# Nanobody mutations against a PemK/MazF family toxin, step by step

The target is a type II toxin-antitoxin system PemK/MazF family toxin from Bacillales; the sequence may be one domain of it.

Target sequence: MTYKQGDIILIPFPFSDLTGNKKRPALILNKPNVNKQSLLICMMISSVHRHTSSDIPILEWNEAGLLKPSVVRVNKIFTIDGSMVLKRLGCLNQNDFKPILSKFFSLFE

Starting binder, a nanobody numbered sequentially along the chain: QVQLVESGGALVQPGGSLRLSCAASGFPNNDYLSRWYRQAPGKEREWVAGMDDDGDDISYEDSVKGRFTISRDDARNTVYLQMNSLKPEDTAVYYCNVYYGRSYWGQGTQVTVSS

Modelled complex:
Amino acid sequence: MTYKQGDIILIPFPFSDLTGNKKRPALILNKPNVNKQSLLICMMISSVHRHTSSDIPILEWNEAGLLKPSVVRVNKIFTIDGSMVLKRLGCLNQNDFKPILSKFFSLFE
Amino acid sequence: QVQLVESGGALVQPGGSLRLSCAASGFPNNDYLSRWYRQAPGKEREWVAGMDDDGDDISYEDSVKGRFTISRDDARNTVYLQMNSLKPEDTAVYYCNVYYGRSYWGQGTQVTVSS
């Protein structure tokens, strides 16, 4: 399994987040090393709408392999081992990915 | 060649029911997401319902929860939308959408709910 920056993956979520789902989509931020097991740096994807600047809507969510309208939660960053990935759902186009990456870098400025 | 064909749209009275069908042909297997959208006159197309490839995740837009049911018949390669307790605000062109590496769209079927 080879993952790339911008891929959307399905991961196990061992605890309920009050929605009852045990699986959750996530966005891969880094460029994993294909020659050895790579640590994936991810942002949470959620379908729960909030009015915060850290939630970036995915405009073309339907072309990205997501089931329903969704946002990337830029401040919900985590790492997982690539062996934890259940499946690859799709990937973000550049018009959706670029604002997310810009928002992420702004956290360090 | 991939093709999605919706059928079942009709004129119905408020409180009535309709079942929309979407014949999905040309896919190599059944590992696709199924979604329904609708577009009312003068409005943007909106997501209505979705079901993942194995049926474990089924979701609905808030205004249709409890009234609409998405389902599929893999033997017939057909996706359904059962619409009950129809209201005039449900009047729209309904589009079938399948995601299999990318989105595929049907041409739509008109549903009109009017006295």

Nothing here has been measured in a lab: the structures and the effects on binding are all computer predictions.

## Step 1: M51L/D56S

What is the expected binding outcome of M51L/D56S, two CDR2 mutations, relative to the starting design?

Result: Likely improved, so the double mutant becomes the parent. Neither residue does much directly: position 51 grazes the target's L67 before and after, and position 56 grazes the target's K23. The clearer changes are nearby. The binder's L33 now rests on the target's L67, and the binder's D57 forms a salt bridge with the target's K68, while the binder's Y99 loses its contact with the target's A64. Removing the negative charge at 56 may leave D57 freer to pair with K68, but the two mutations are not separated.

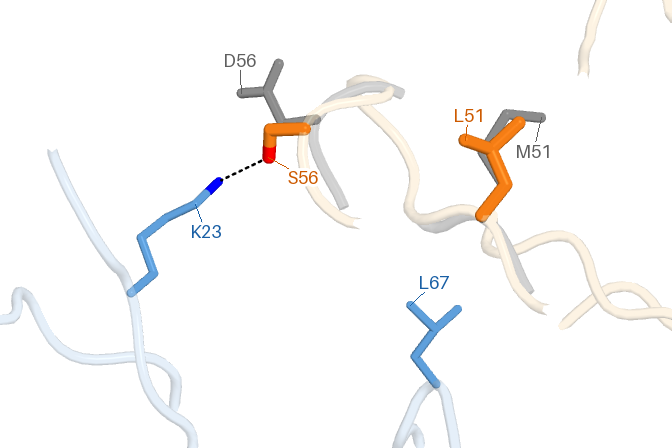
Close-up of M51L and D56S, with the old side chains in gray, the new ones in orange and the target's K23 and L67 in blue. Throughout, dashed lines are the polar contacts of just the one model drawn; only those that persist from model to model count as bonds in the text.

## Step 2: D53S/S103G

Does D53S/S103G, one mutation in CDR2 and one in CDR3, impair predicted binding to the target?

Result: No; binding is predicted to stay about the same, and the parent is kept. In the parent, D53 forms a salt bridge with the target's K87. S53 only grazes that lysine, but the binder's D31 takes over the salt bridge. At 103, glycine has no side chain to hydrogen-bond with the target's E63 and the backbone of its N62, yet the binder's own backbone still bonds to E63. These replacements probably cushion the losses.

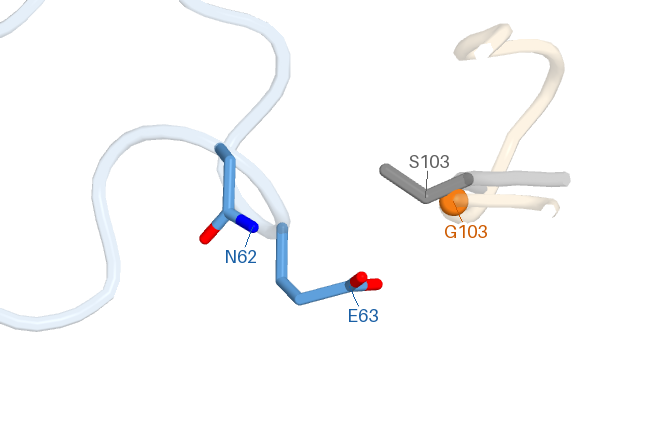
Close-up of S103G, with the target's N62 and E63.

## Step 3: N30R/S103N

Does the N30R/S103N variant, changed in CDR1 and CDR3, hold on to the target more tightly?

Result: Seemingly yes, by prediction, and it becomes the parent. R30 has no lasting contact with the target, and neither did N30. N103 keeps side-chain hydrogen bonds to the target's E63 and to the backbone of its N62, although the binder's backbone bond to E63 disappears. Elsewhere, the binder's R35 gains a hydrogen bond to the backbone of the target's L67, and Y99 loses its contact with E63. Asparagine's polar side chain suits this polar spot, but the gain can't be assigned to either mutation.

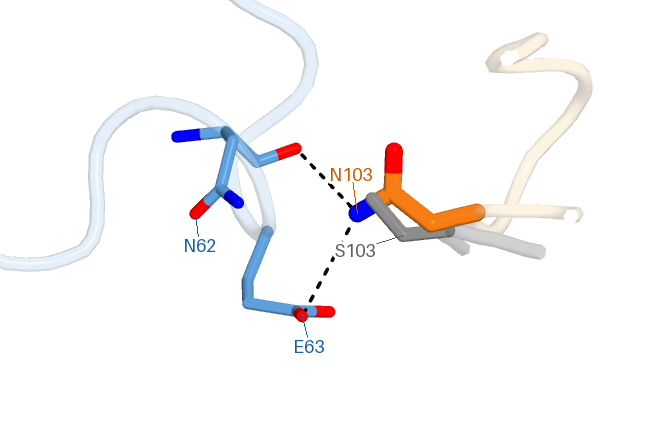
Close-up of S103N, with the target's N62 and E63.

## Step 4: D53S/S59G

Is predicted binding preserved in the D53S/S59G variant, which carries two CDR2 mutations?

Result: Preserved and improved, according to the prediction; this variant is the new parent. The contacts don't readily explain it. S59 hydrogen-bonds to the target's K68, whereas G59 only grazes it. D53 gives up its salt bridge with the target's K87, and D31 picks it up, as in step 2. The binder's Y37 also moves off the target's W61. One possible reading is that K87 needs just one acidic partner, and D31 can be it.

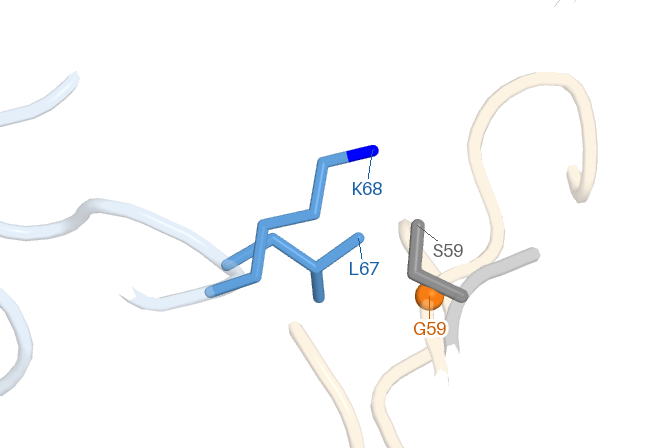
Close-up of S59G, with the target's L67 and K68.

## Step 5: R35Q/D54E

What is the impact of R35Q/D54E, in CDR1 and CDR2, on predicted binding strength?

Result: Binding strength is predicted to decrease sharply, and the parent stays. In the parent, R35 lies against the target's W61 and N62 and hydrogen-bonds to the backbone of N62, L66 and L67; D54 forms a salt bridge with the target's K23. The variant can't be placed reliably, so its new contacts are unknown. Glutamine is shorter than arginine and uncharged, so it may not cover the same ground, but D54E may share the blame.

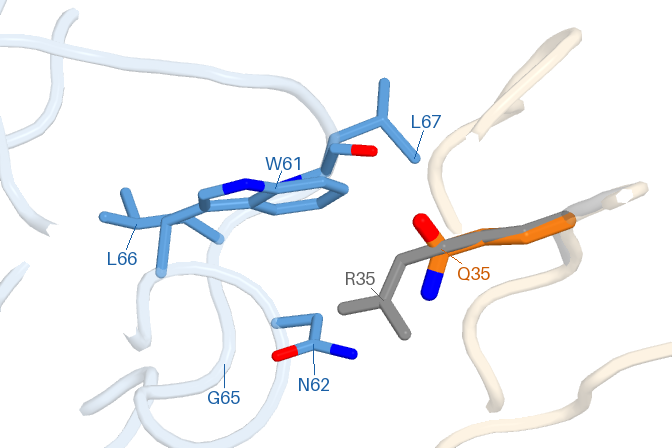
Close-up of R35Q, with the variant laid onto the earlier design's pose and the target's W61, N62, G65, L66 and L67.

## Step 6: L51P/Y99R

What is the expected binding outcome of L51P/Y99R, in CDR2 and CDR3, relative to the parent?

Result: Likely much impaired, so the parent is unchanged. L51 only grazes the target's L67. Y99 does more, resting on the target's G65 and hydrogen-bonding to the backbone of its L89. The variant's placement is too uncertain to read contacts from. Arginine lacks tyrosine's aromatic ring, which may matter here, though proline's rigidity at 51 could also contribute.

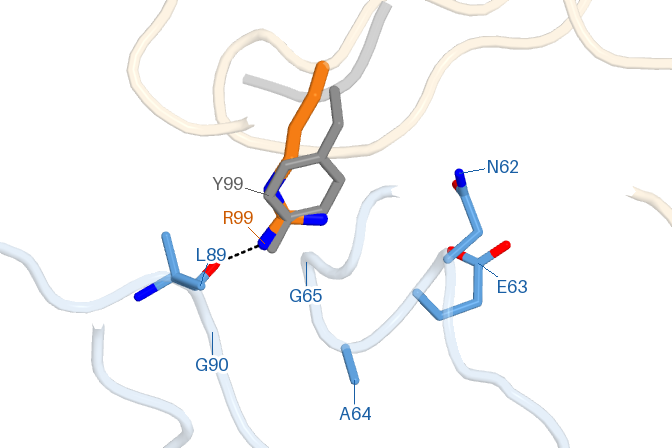
Close-up of Y99R, with the target's N62, E63, A64, G65, L89 and G90.

## Step 7: R35N/D54R

Does R35N/D54R, at the CDR1 and CDR2 positions seen in step 5, impair predicted binding?

Result: Yes, binding is predicted to be badly impaired, and the parent remains. Again no dependable placement emerges. At stake are R35's contacts with the target's W61 and N62, its hydrogen bonds to the target's backbone, and D54's salt bridge with the target's K23. D54R puts a positive charge where the parent pairs a negative one with a lysine, so repulsion is likely. How much R35N adds is unresolved.

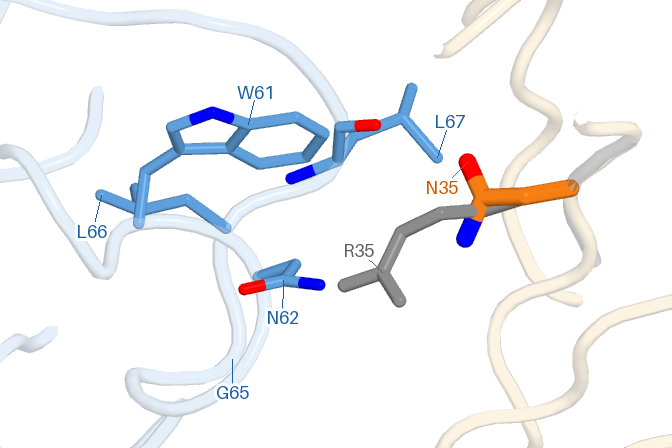
Close-up of R35N, with the variant laid onto the earlier design's pose and the target's W61, N62, G65, L66 and L67.

## Step 8: S56V/Y99H

Does the S56V/Y99H variant, changed in CDR2 and CDR3, hold on to the target more tightly?

Result: Seemingly not; its predicted grip loosens greatly, and the parent stands. H99 still rests on the target's G65 but no longer hydrogen-bonds to the backbone of L89. V56 loses the faint contacts S56 had with the target's N21 and K23. The binder's Y37 gains contact with the target's W61, without rescuing the design. The missing bond at L89 is a plausible cause, not a proven one.

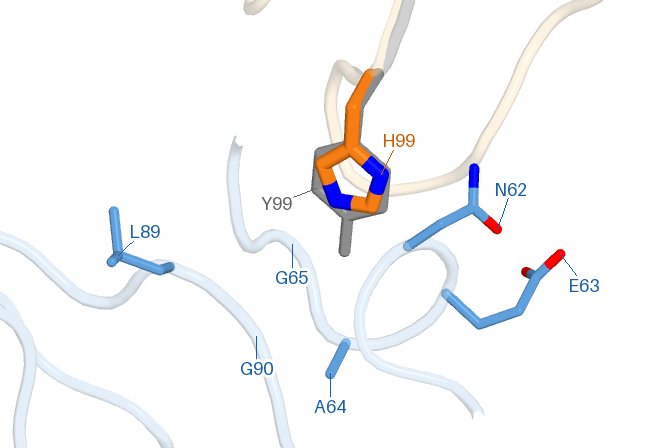
Close-up of Y99H, with the target's N62, E63, A64, G65, L89 and G90.

## Step 9: S34N/D57Y

Is predicted binding preserved in the S34N/D57Y variant, changed in CDR1 and CDR2?

Result: No, it's predicted to be greatly reduced, and the parent is retained. Position 34 grazes the target's L67 either way. Y57 still touches L67 and reaches the target's L10 and P25, but D57's salt bridge with the target's K68 is gone. The binder also loses Y37's hydrogen bond to N62 and Y99's to the backbone of L89, despite new contacts from Y37, W47 and S56. The extra surface contact apparently doesn't repay the lost polar bonds.

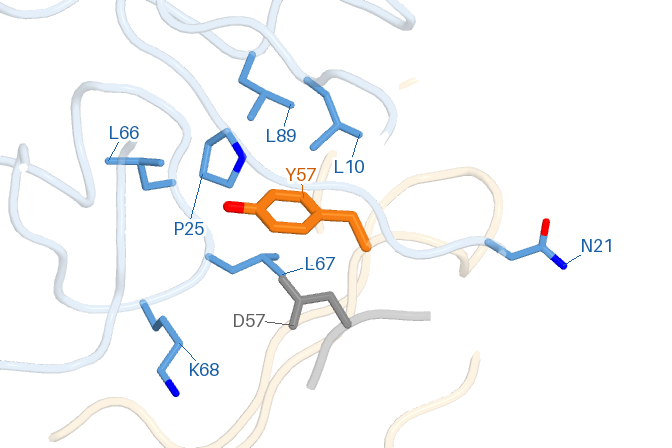
Close-up of D57Y, with the target's L10, N21, P25, L66, L67, K68 and L89.

## Step 10: S53T/Y99I

What is the impact of S53T/Y99I, in CDR2 and CDR3, on predicted binding strength?

Result: Binding strength is predicted to fall steeply; the parent is kept. S53 merely grazes the target's K87, while Y99 contacts G65 and hydrogen-bonds to the backbone of L89. The variant has no trustworthy placement. Isoleucine has no polar group in its side chain, so it can't make tyrosine's hydrogen bond, a likely part of the problem.

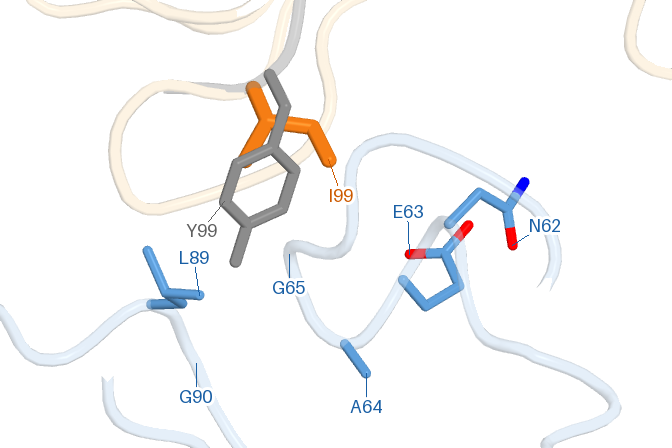
Close-up of Y99I, with the target's N62, E63, A64, G65, L89 and G90.

## Step 11: G59Y/Y99Q

What is the expected binding outcome of G59Y/Y99Q, in CDR2 and CDR3, relative to the parent?

Result: Likely far weaker, leaving the parent in place. G59 grazes the target's K68; Y99 has the contacts with G65 and L89 described above. Where the new side chains go can't be said with confidence. Glutamine is polar but not aromatic, so polarity alone may not replace tyrosine. The bulk added by G59Y is another candidate.

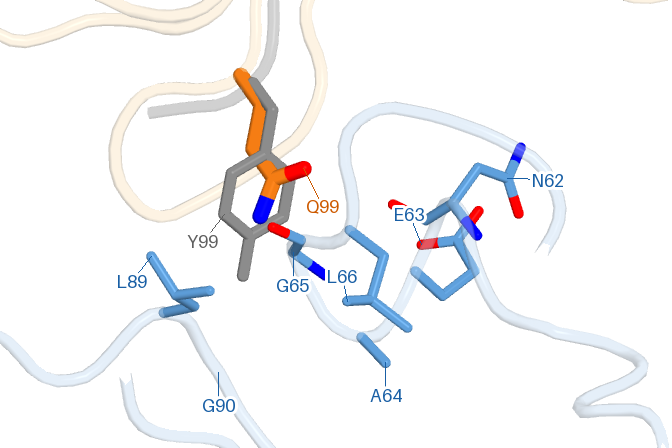
Close-up of Y99Q, with the variant laid onto the earlier design's pose and the target's N62, E63, A64, G65, L66, L89 and G90.

## Step 12: G50L/Y99S

Does G50L/Y99S, in CDR2 and CDR3, impair predicted binding?

Result: Yes, binding is predicted to be impaired, and the parent holds. Here the binder settles in a different pose: L50 lies on the target's P99 and S99 on the target's P57, whereas G50 grazed L67 and Y99 engaged G65 and L89. Serine is much smaller than tyrosine and may not anchor the original pose, but the bulkier L50 could also have shifted it.

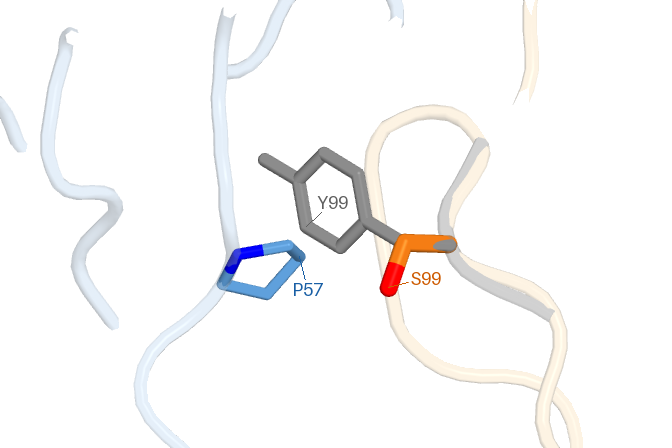
Close-up of Y99S, with the old binder laid onto the new pose and the target's P57.

## Step 13: S53G/Y99I

Does the S53G/Y99I variant, changed in CDR2 and CDR3, hold on to the target more tightly?

Result: Seemingly not; its predicted grip loosens severely, and the parent carries on. Y99I met the same fate beside S53T in step 10. Position 53 only grazes the target's K87 in the parent, so the shared loss of Y99 is the likelier cause. With no reliable placement, the contacts can't confirm it.

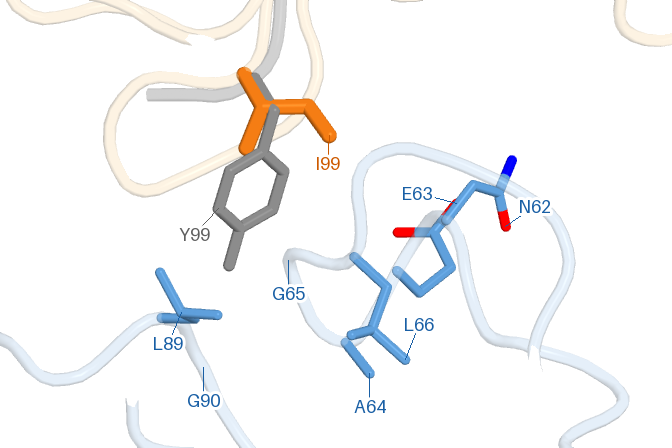
Close-up of Y99I, with the variant laid onto the earlier design's pose and the target's N62, E63, A64, G65, L66, L89 and G90.

## Step 14: L33I/D57E

Is predicted binding preserved in the L33I/D57E variant, changed in CDR1 and CDR2?

Result: No, it's predicted to be reduced, and the parent stays. I33 still rests on the target's L67, as L33 did. E57 keeps the negative charge but only grazes the target's K23, L67 and K68, losing the salt bridge with K68. Glutamate's extra length probably fits less well here, though L33I isn't excluded as a contributor.

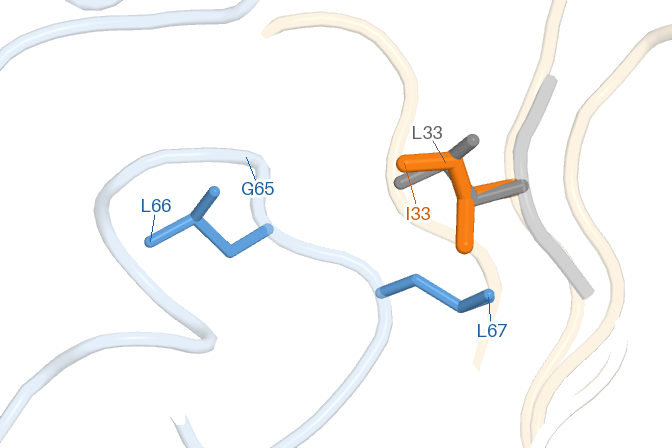
Close-up of L33I, with the target's G65, L66 and L67.

## Step 15: G59T/Y99W

What is the impact of G59T/Y99W, in CDR2 and CDR3, on predicted binding strength?

Result: Binding strength is predicted to decrease, so the parent is unchanged. The contacts don't explain why. W99 keeps both the contact with the target's G65 and the hydrogen bond to the backbone of L89, and adds E63 and A64. T59 gains contact with the target's L67 and K68. Both new side chains are larger, and that bulk may carry a cost the contacts don't show.

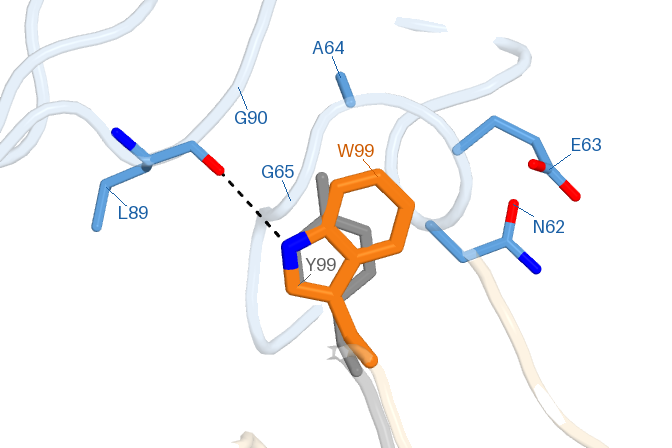
Close-up of Y99W, with the target's N62, E63, A64, G65, L89 and G90.

## Step 16: D31S/N103F

What is the expected binding outcome of D31S/N103F, in CDR1 and CDR3, relative to the parent?

Result: Likely much impaired; the parent remains. D31 holds the salt bridge with the target's K87, and N103 hydrogen-bonds to E63 and the backbone of N62. The variant isn't placed confidently. Serine carries no charge, and with S53 already in the parent, no nearby aspartate is left at 53 to take over K87. Bulky, nonpolar F103 may hurt too.

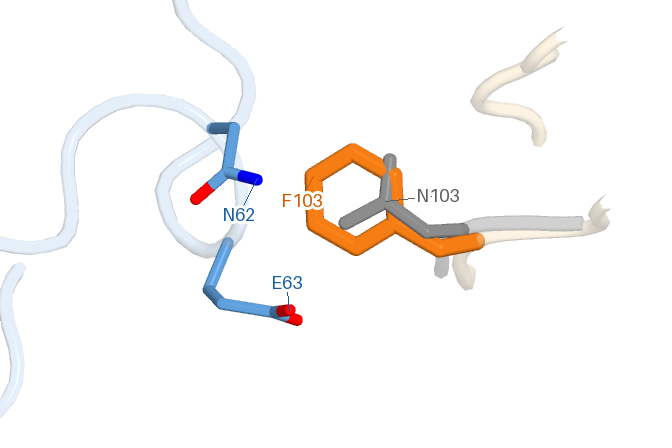
Close-up of N103F, with the variant laid onto the earlier design's pose and the target's N62 and E63.

## Step 17: S34Y/D54Q

Does S34Y/D54Q, in CDR1 and CDR2, impair predicted binding?

Result: Yes, binding is predicted to be impaired, and the parent is kept. Y34 grazes the target's L67 just as S34 did. Q54, however, has no lasting contact, so D54's salt bridge with the target's K23 is lost. Glutamine is uncharged, which makes D54Q the likelier culprit, though S34Y adds bulk.

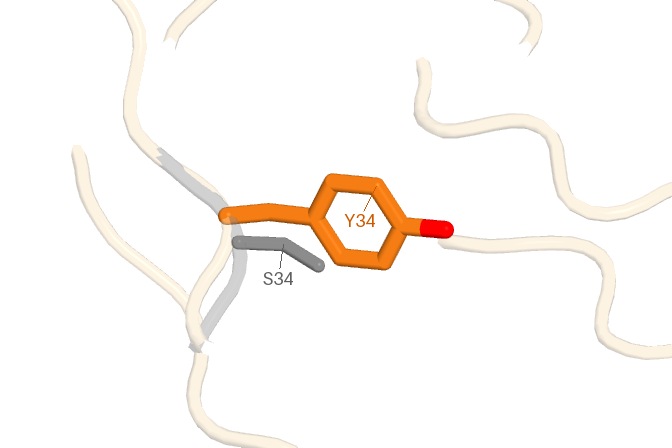
Close-up of S34Y, with no target residue close enough to be drawn.

## Step 18: L51H/Y99L

Does the L51H/Y99L variant, changed in CDR2 and CDR3, hold on to the target more tightly?

Result: Seemingly not; its predicted grip weakens greatly, and the parent stands. H51 grazes the target's L67 as L51 did. L99 still rests on G65 but can't make tyrosine's hydrogen bond to the backbone of L89, because its side chain is nonpolar. That loss is the clearest difference in the contacts.

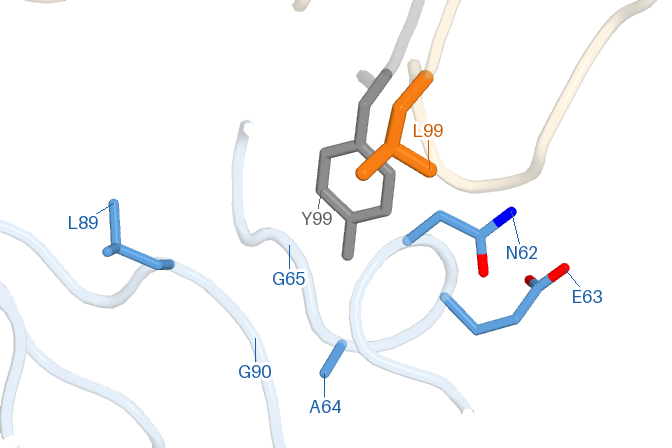
Close-up of Y99L, with the target's N62, E63, A64, G65, L89 and G90.

## The final design

The best design is the parent from step 4, carrying N30R/M51L/D53S/D56S/S59G/S103N. It is predicted to bind far better than the start, with moderate confidence in its interface.

Final binder sequence: QVQLVESGGALVQPGGSLRLSCAASGFPNRDYLSRWYRQAPGKEREWVAGLDSDGSDIGYEDSVKGRFTISRDDARNTVYLQMNSLKPEDTAVYYCNVYYGRNYWGQGTQVTVSS

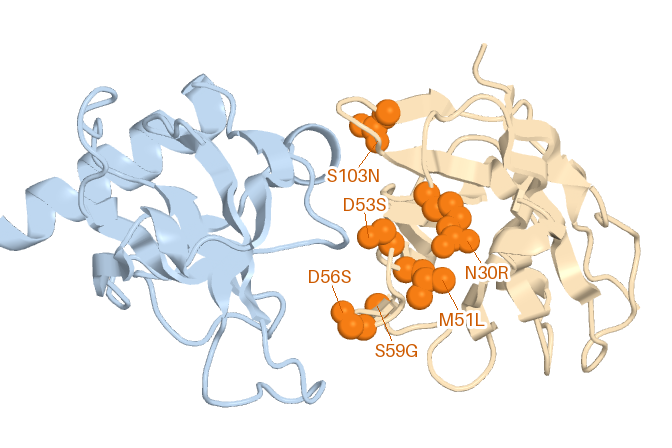
The whole final complex, with the target in pale blue, the binder in pale orange and the side chains that differ from the start as orange spheres.

## What this target wants from a binder

The predictions favor matching the target's lysines with aspartates on the binder: D31 for K87, D54 for K23 and D57 for K68. Every replacement tried at these positions came with a weaker prediction, even glutamate at 54 and 57, although each had a companion mutation. One aspartate near K87 seems enough, since D53S was tolerated while D31 remained.

They also favor R35, a long, charged side chain that lies on W61 and N62 and bonds to the target's backbone. Both shorter replacements failed, but always alongside a change at D54. Y99 looks equally valuable: all seven alternatives tried there did worse, beside varied partners. Its ring and its polar group both seem useful, and tryptophan shows that more contact need not mean better binding.

At 103, a small polar side chain suits E63 and the backbone of N62; asparagine sits in the best design, glycine was tolerated in an earlier parent, and phenylalanine is best avoided. Leucine at 33 suits L67. At 59, glycine is favored over the larger side chains tried, though those always came with a change at Y99.